# Mutations in a minibinder against a Bacteroidota DUF4440 protein

The target was a DUF4440 domain-containing protein from Bacteroidota.

Target sequence: MRKIIWQLVLIATLTTGSISCLSAQENNLKDVESEIIEVSEKEINAFKNGDCETLDGFIDENATLYLNGRKAPNKNILIGFCNQIERPFEKPSFVGMEYLPISDSSAYVIRTMEFSKNEKVYKKEIVTKIWFKGSSGWKIVHLHSTITKL

Starting binder sequence: DELKDYFLFLFELLNSVFDDVDEDDMLDEFEENKEELEKIEKDADDEDEFLKRLFKKVKKLYKEALRRKK

This is the structural model for those sequences.
């Protein structure tokens, strides 16, 4: 009886502690997820609408930017593209978003887009953005876009 | 060559939004226009002006490449 009582108390203590720790971790990551969803949508809309100053504010000065394995010289090339590109952009036939918190101050976002002609997908784009929260808020520190033609 | 890297990256950006120019055509456009692109780089007062002029030229070359493909 006493040996069994000790084992149940130990198990309950560890289980309770683990549940409380996991619950606090889950709530903190949900807060980060809500924040990253908000800033990600603002950044996407800034680019879409030609608000290139707002877009620039979401990109870290030292961000690494890649397209199909080709590295951008610096972020200013993306801002220059934002200022010069004609709109509206081609509308994707599918958009998927994955928001993946890593810590209190880091997350990554994966956007998958499909583009169709005559109900057939002819192009896919997968964009991975790594976000870091610093003293000035959330900023993209890494972006890689992979475009696949089908 | 840094200028080539700028050029090819901008072409890739245009391909991401619009239709398709393959890499061999991109490289041909760069080599055919290399002297003008070098002049844009030389004549620009700062990086912002350089990128504005470069993008304008690349967009024109991209549209010409698309037209020739059709």
């Amino acid at each position: 009886m006493r040996k069994i009582i000790w084992q149940l108390v130990l198990i309950a203590t560890l289980t309770t502690g683990s549940i409380s720790c996991l619950s606090a971790q889950e709530n903190n990551l949900k807060d980060v997820e809500s924040e990253i969803i908000e800033v990600s949508e603002k950044e996407i809309n800034a680019f879409k609408n030609g608000d290139c100053e707002t877009l620039d504010g979401f990109i870290d000065e030292n961000a690494t930017l890649y397209l199909n394995g080709r590295k951008a010289p610096n972020k200013n090339i993306l801002i220059g593209f934002c200022n010069q590109i004609e709109r509206p952009f081609e509308k994707p036939s599918f958009v998927g978003m994955e928001y993946l918190p890593i810590s209190d101050s880091s997350a990554y976002v994966i956007r998958t887009m499909e583009f169709s002609k005559n109900e057939k997908v002819y192009k896919k784009e997968i964009v991975t953005k790594i976000w870091f929260k610093g003293s000035s808020g959330w900023k993209i520190v890494h972006l890689h876009s992979t475009i696949t033609k089908l | 060559d840094e200028l080539k890297d700028y050029f090819l990256f901008l072409f890739e950006l245009l391909n991401s939004v619009f239709d398709d120019v393959d890499e061999d055509d991109m490289l041909d456009e760069f080599e055919e226009n290399k002297e003008e692109l070098e002049k844009i780089e030389k004549d620009a007062d700062d990086e912002d002006e350089f990128l504005k002029r470069l993008f304008k030229k690349v967009k024109k070359l991209y549209k010409e490449a698309l037209r020739r493909k059709k």

None of these binders was made or assayed, and all structures and effects on binding were computed.

## Helix 1 and the adjoining loop

S16D+E47Q lowered the binder's predicted affinity. In helix 1, D16 kept the serine's contact with target I147, reached target L67 and hydrogen-bonded to target N68. In helix 3, Q47 bonded to target N76 instead of N74. Elsewhere, the salt bridge from binder D19 to target K117 was among the interactions lost. A charge beside nonpolar residues may have been costly, but the two mutations were not separated. The starting sequence remained the working design.

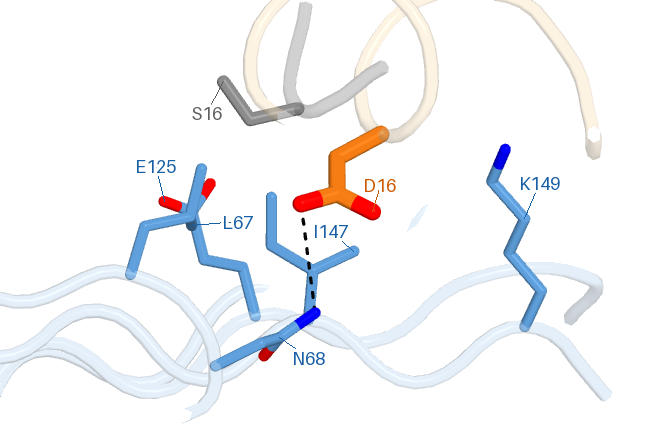
S16D is shown near target L67, N68 and I147, with the old side chain gray, the new one orange and target residues blue. Dashes in these pictures mark polar contacts in a single prediction; the text follows the consensus of the predictions, so the two can differ.

With L8M in place, the mutant was predicted to outperform the working design. Both leucine and methionine lay against target R70 from helix 1, so the local contacts did not explain the gain. Farther away, binder N15 formed a backbone hydrogen bond to target K149, and binder E47 engaged target N76. L8M was carried forward.

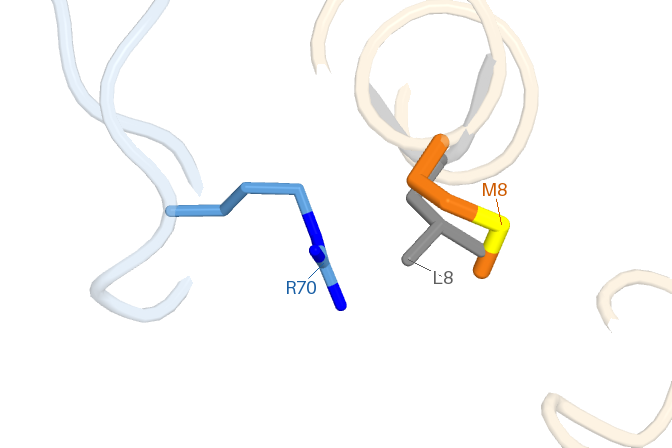
L8M is shown beside target R70.

When F18L+D20P was introduced, the modelled complex was far tighter. In the binder's loop, position 18 exchanged contact with target I85 for a backbone hydrogen bond to target K123. Position 20 gave up a salt bridge to target K149 and instead rested against target Y122, K123 and K149. Proline restricts the backbone and may have held the loop in a suitable shape, although neither mutation was tried alone. Both were kept.

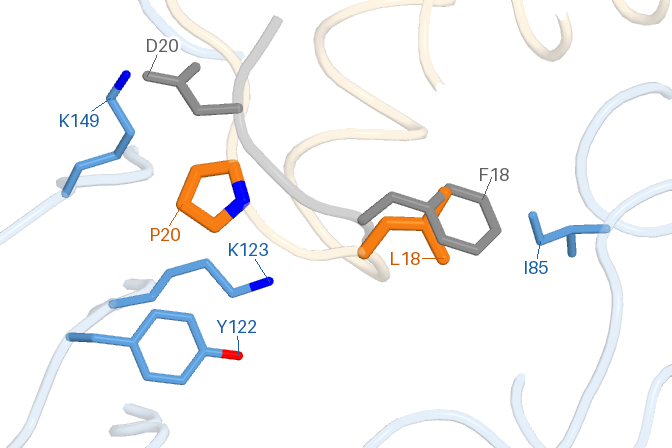
F18L+D20P is shown with target I85, Y122, K123 and K149.

## Helices 1 and 3 along target residues 65 to 81

E2L+L51I was, in a word, worse, and by a large predicted margin. The new leucine in helix 1 only grazed target P73, while I51 in helix 3 kept target N76 but lost I77. The bridge from binder D19 to target K117 also disappeared, as did the contacts of binder S16 with target I147 and binder K52 with target Q84. The pair was not adopted.

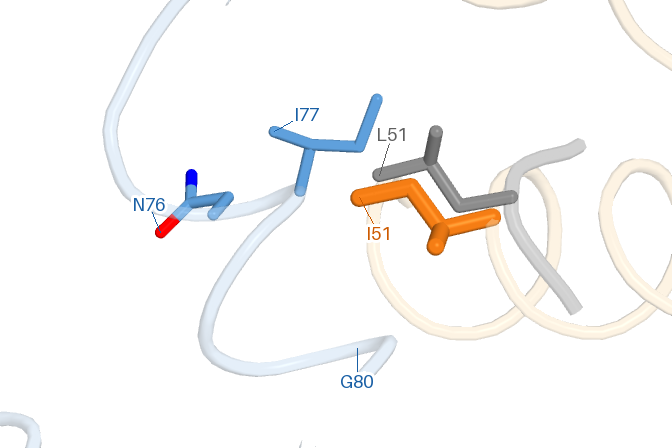
L51I is shown with target N76, I77 and G80.

E12L left predicted affinity about unchanged. The glutamate in helix 1 had touched target L67 and N68, with a hydrogen bond to N68 and a salt bridge to R70. Leucine lay against the same residues without the polar bonds. Nonpolar contact and a lower cost of shedding water may have offset that loss. The working design stayed as it was.

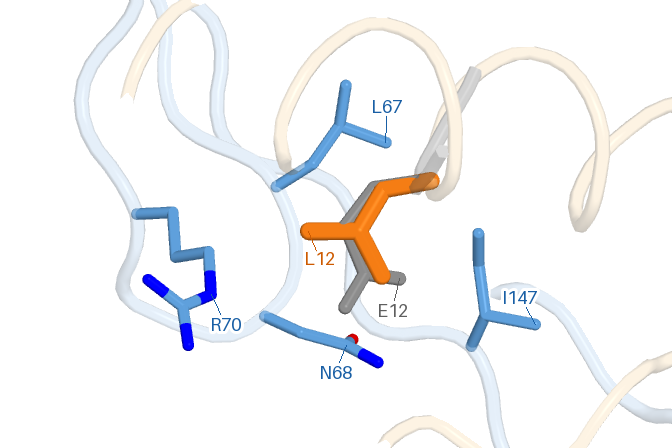
E12L is shown among target L67, N68, R70 and I147.

With L51I made alone, the working design remained by far the better predicted binder. Isoleucine still touched target N76 and I77, so its own contacts did not explain the drop. However, binder F9 lost target L65 and Y66, and binder E12 no longer nestled against target N68. Isoleucine branches closer to the backbone than leucine and may, in this sequence, have shifted how the helices sat.

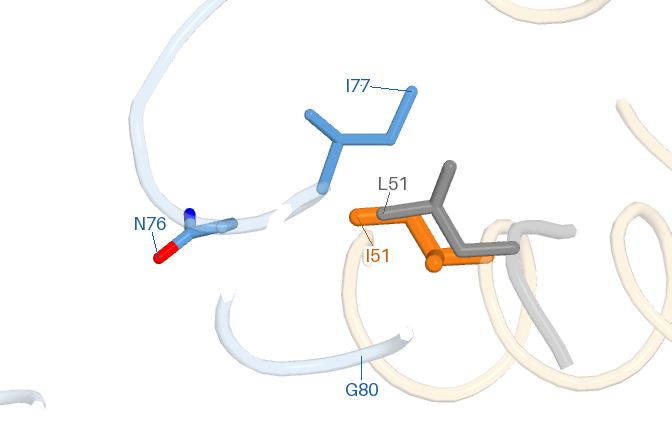
L51I is shown beside target N76, I77 and G80.

When Y6K+P20D was introduced, the computed complex was far weaker. K6 in helix 1 still met target P73, but without an aromatic ring. D20 recovered its salt bridge to target K149 while giving up the proline's contacts with target Y122 and K123, and binder F9 again lost target L65 and Y66. Either mutation could have been responsible, and neither was kept.

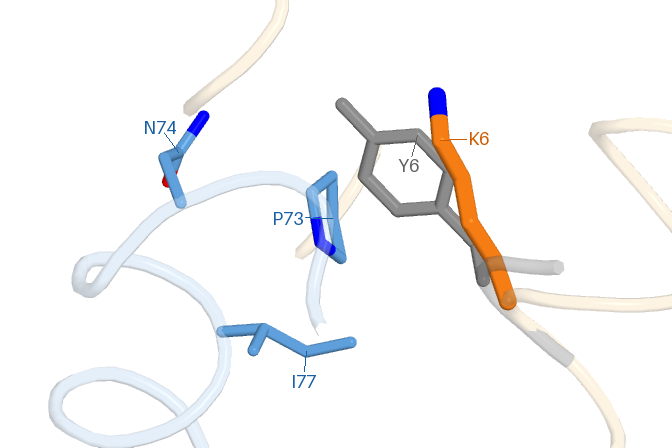
Y6K is shown with target P73, N74 and I77.

The prediction for E47A came down to two words: much worse. From helix 3, the glutamate had hydrogen-bonded to target N74 and N76, whereas alanine made no lasting contact. Binder F9 also lost target L65. A carboxylate can accept hydrogen bonds from asparagine amides, which probably made glutamate a good match here, and E47 was retained.

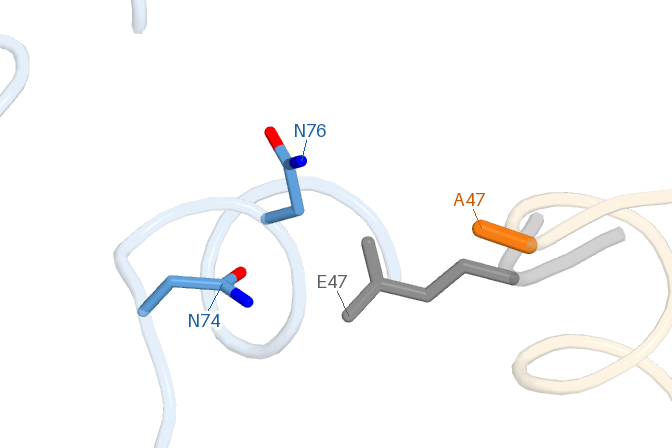
E47A is shown next to target N74 and N76.

L10K+L13R sharply lowered predicted affinity. In helix 1, L10 had lain against target I77, and L13 against target L67, L78 and F81. The mutant could not be placed reliably on the target, so its contacts were unknown. Forcing charged side chains into a hydrophobic patch was a likely cause, and both leucines were retained.

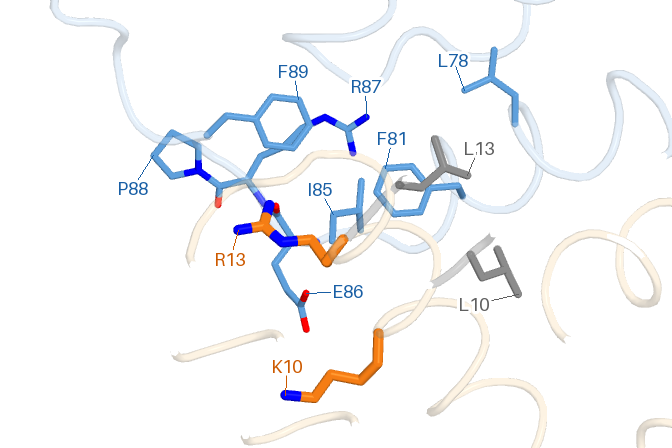
L10K+L13R is laid onto the working design's pose, near target L78, F81, I85 and F89.

With E2L+E12L+L51I made together, the mutant was predicted to outperform the working design. Binder L2 settled against target P73, where glutamate had made no stable contact, and binder L12 replaced polar bonds with packing along target L67, N68 and R70. Binder I51 touched target N76 and G80 rather than N76 and I77, and binder L10 gained target F81.

E2L+L51I had fared far worse and E12L alone had been neutral, so the effects were not additive. Leucine at position 12 may have permitted a slightly different seating that suited the other changes. All three mutations entered the working design.

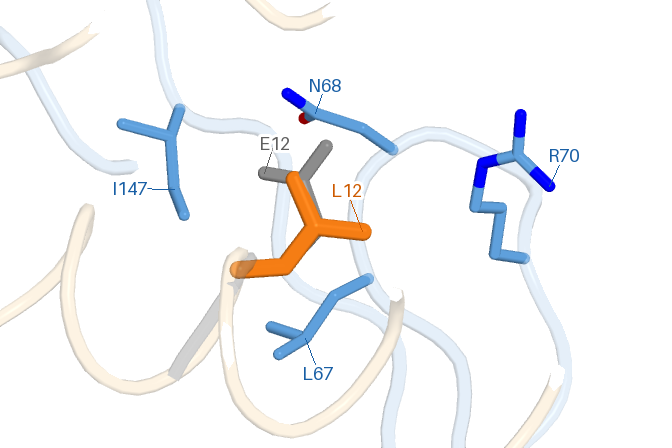
E12L, from the triple mutant, is shown with target L67, N68, R70 and I147.

## Helix 2 and its neighbours

When L13I+E23W was introduced, the predicted complex was much weaker. Binder I13 kept target F81 but no longer reached L67 or L78. In helix 2, W23 leaned on target R70 where glutamate had formed a salt bridge. Binder M8, F9 and L10 also lost contacts. Poorer filling of the hydrophobic patch and loss of the charge pair could each have contributed, and the mutant was discarded.

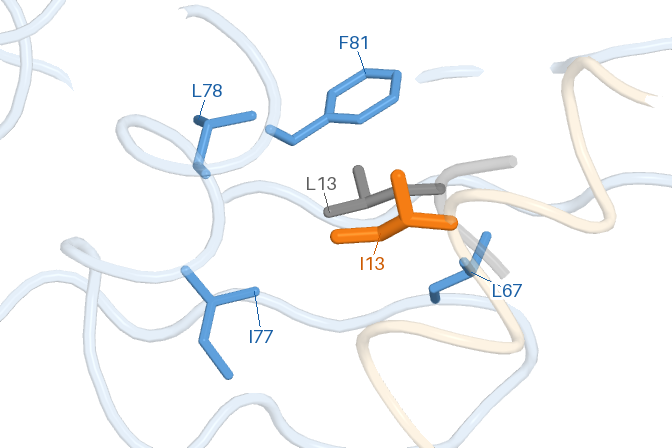
L13I is shown among target L67, I77, L78 and F81.

E35D+K69N was, in a word, neutral for predicted binding. Position 35 in helix 2 had no persistent contact with the target as either residue. N69 in helix 3 removed a positive charge near target K149, but the outcome suggested that any repulsion there had mattered little. Neither mutation was carried forward.

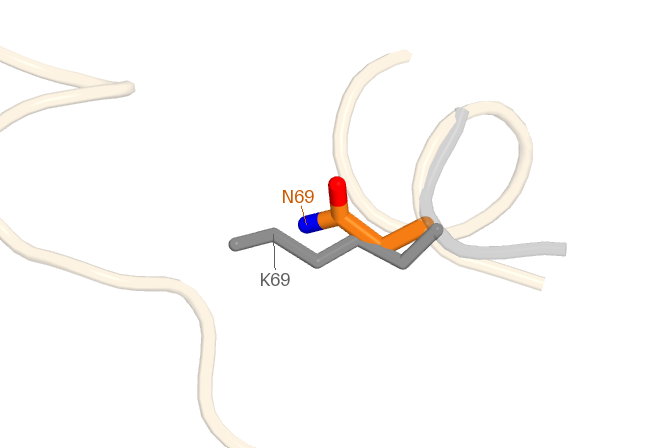
K69N is shown with no target residue close enough to draw.

E32K+E35D kept predicted affinity about the same. Neither helix 2 position engaged the target consistently before or after mutation, which probably explained why even a charge reversal was tolerated. The working design was unchanged.

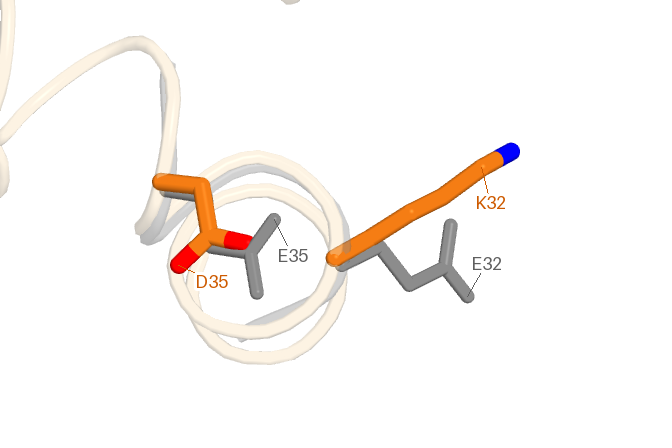
E32K+E35D is shown with no target residue within drawing range.

## The hydrophobic face and its polar rim

With Y6M+F9Q+V17Y in place, the working design was expected to remain much the better binder. All three positions lay in helix 1. M6 kept target I77 but lost P73 and a hydrogen bond to N74. Q9 bonded to the backbone of target R70 and touched R70 and A72, whereas phenylalanine had also covered L65, Y66, L67, K71 and I77. Binder Y17 exchanged target I85 for target F47. Losing the broad reach of binder F9 was a plausible cause, though it was not isolated.

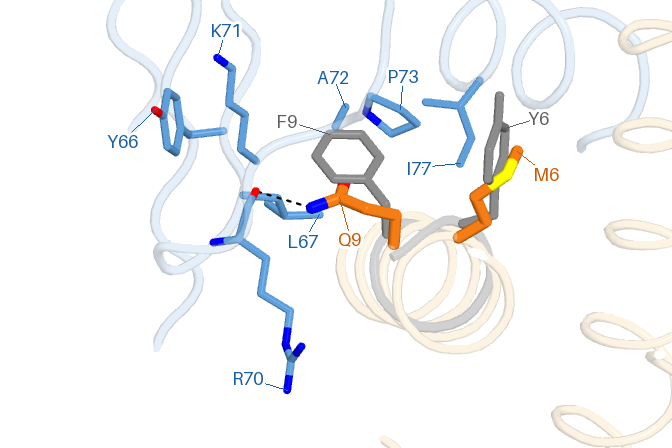
Y6M+F9Q is shown with target L67, R70, A72, P73 and I77.

When L12E+L18Y was introduced, the modelled complex was far weaker. Binder E12 regained its salt bridge to target R70 but did not reach N68. In the loop, Y18 touched target I85 and hydrogen-bonded to E86, while the backbone bonds from binder positions 15 and 18 to target K123 were lost. The result fitted the idea that L2 and I51 depended on L12 in the binder, although the loop change could also have accounted for it. Both mutations were dropped.

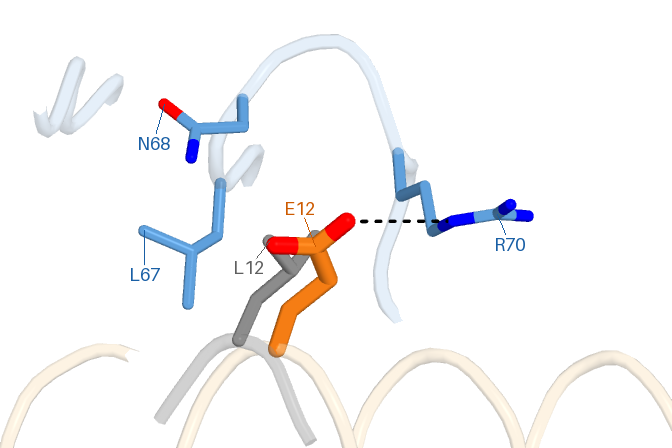
L12E is shown with target L67, N68 and R70.

In short, L13Y+N15Y+K52T was predicted to be far worse. Binder Y13 kept the leucine's partners and added target I77. Binder Y15 made its backbone hydrogen bond to target K149 instead of K123, and T52 in helix 3 hydrogen-bonded to target Q84, which lysine had rested against. Meanwhile binder F9, L10 and L12 lost target L65, F81 and N68, respectively. The bulkier tyrosines may have displaced their neighbours in helix 1, and the mutant was set aside.

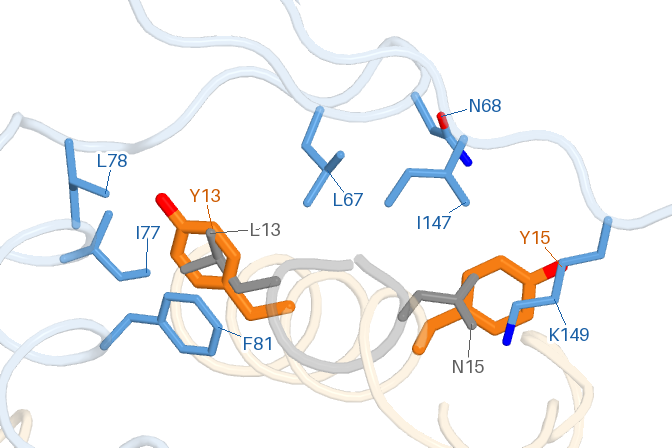
L13Y+N15Y is shown with target L67, I77, L78, F81 and K149.

L13I+L27N greatly reduced predicted affinity. Binder I13 again held only target F81, losing L67 and L78, and N27 in helix 2 gave up a marginal contact with target R70. Binder Y6, M8 and F9 lost contacts as well, despite some gains elsewhere. The same local loss in both L13I mutants suggested that leucine's shape mattered, although L13I was never made alone. The working design was retained.

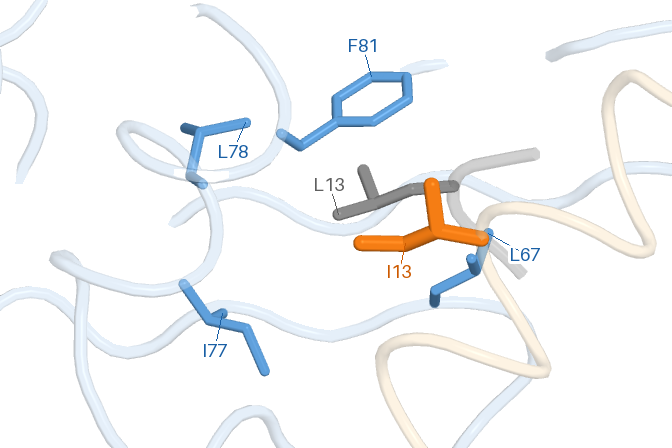
L13I is shown facing target L67, I77, L78 and F81.

With E47R made, the working design was still by far the stronger predicted binder. Arginine lay against target N76 but did not reproduce the glutamate's hydrogen bonds to N74 and N76, and binder I51 lost target G80. Together with E47A, this suggested that the site depended on those bonds, which a long polar side chain did not necessarily supply.

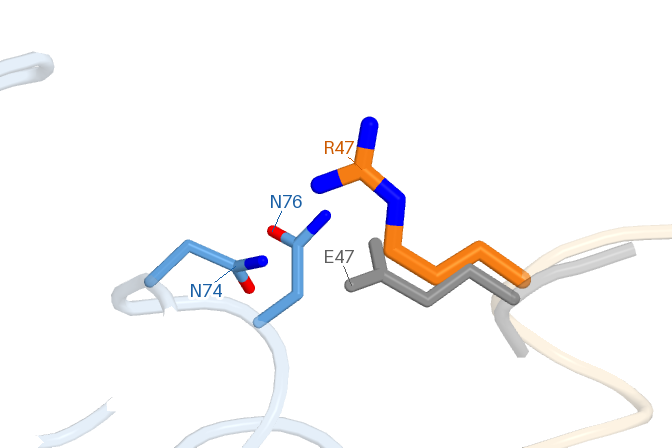
E47R is shown beside target N74 and N76.

## The whole interface

The best design overall carried E2L+L8M+E12L+F18L+D20P+L51I. It was predicted to bind far better than the starting sequence, and its interface was modelled with confidence.

Final binder sequence: DLLKDYFMFLFLLLNSVLDPVDEDDMLDEFEENKEELEKIEKDADDEDEFIKRLFKKVKKLYKEALRRKK

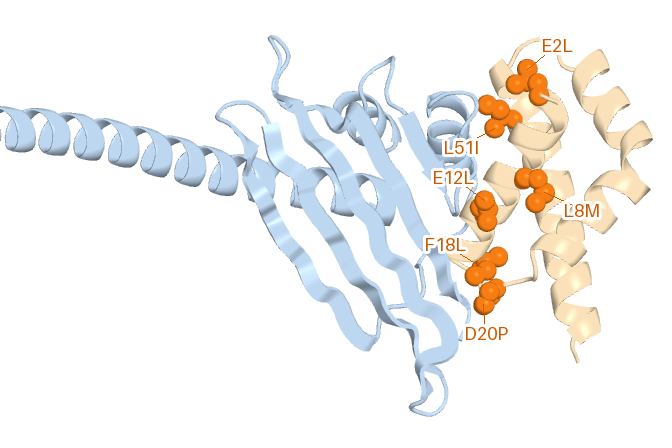
The final complex is shown with the target pale blue, the binder pale orange and the side chains that differ from the start as orange spheres.

The predictions favored a hydrophobic face on helix 1, laid across target L67, I77, L78 and F81. On the binder, this meant aromatic residues at positions 6 and 9, leucines at 10 and 13 and a compact valine at 17, supported by F55 from helix 3. Mutants with a charged, β-branched or larger aromatic residue at position 13 all fared far worse, as did those removing the rings at 6 or 9, though each carried other mutations. Methionine was preferred to leucine at position 8.

At the rim, the predictions favored glutamate at binder position 47 for hydrogen bonds to target N74 and N76, with alanine and arginine both to be avoided. Binder D19 and E23 kept salt bridges to target K117 and R70, while the loop did best with L18 and P20 together near target K123. Binder positions 32, 35 and 69 tolerated the changes tried. Finally, the predictions favored isoleucine at binder position 51 only in company with leucines at both 2 and 12, so those three residues were best treated as a set.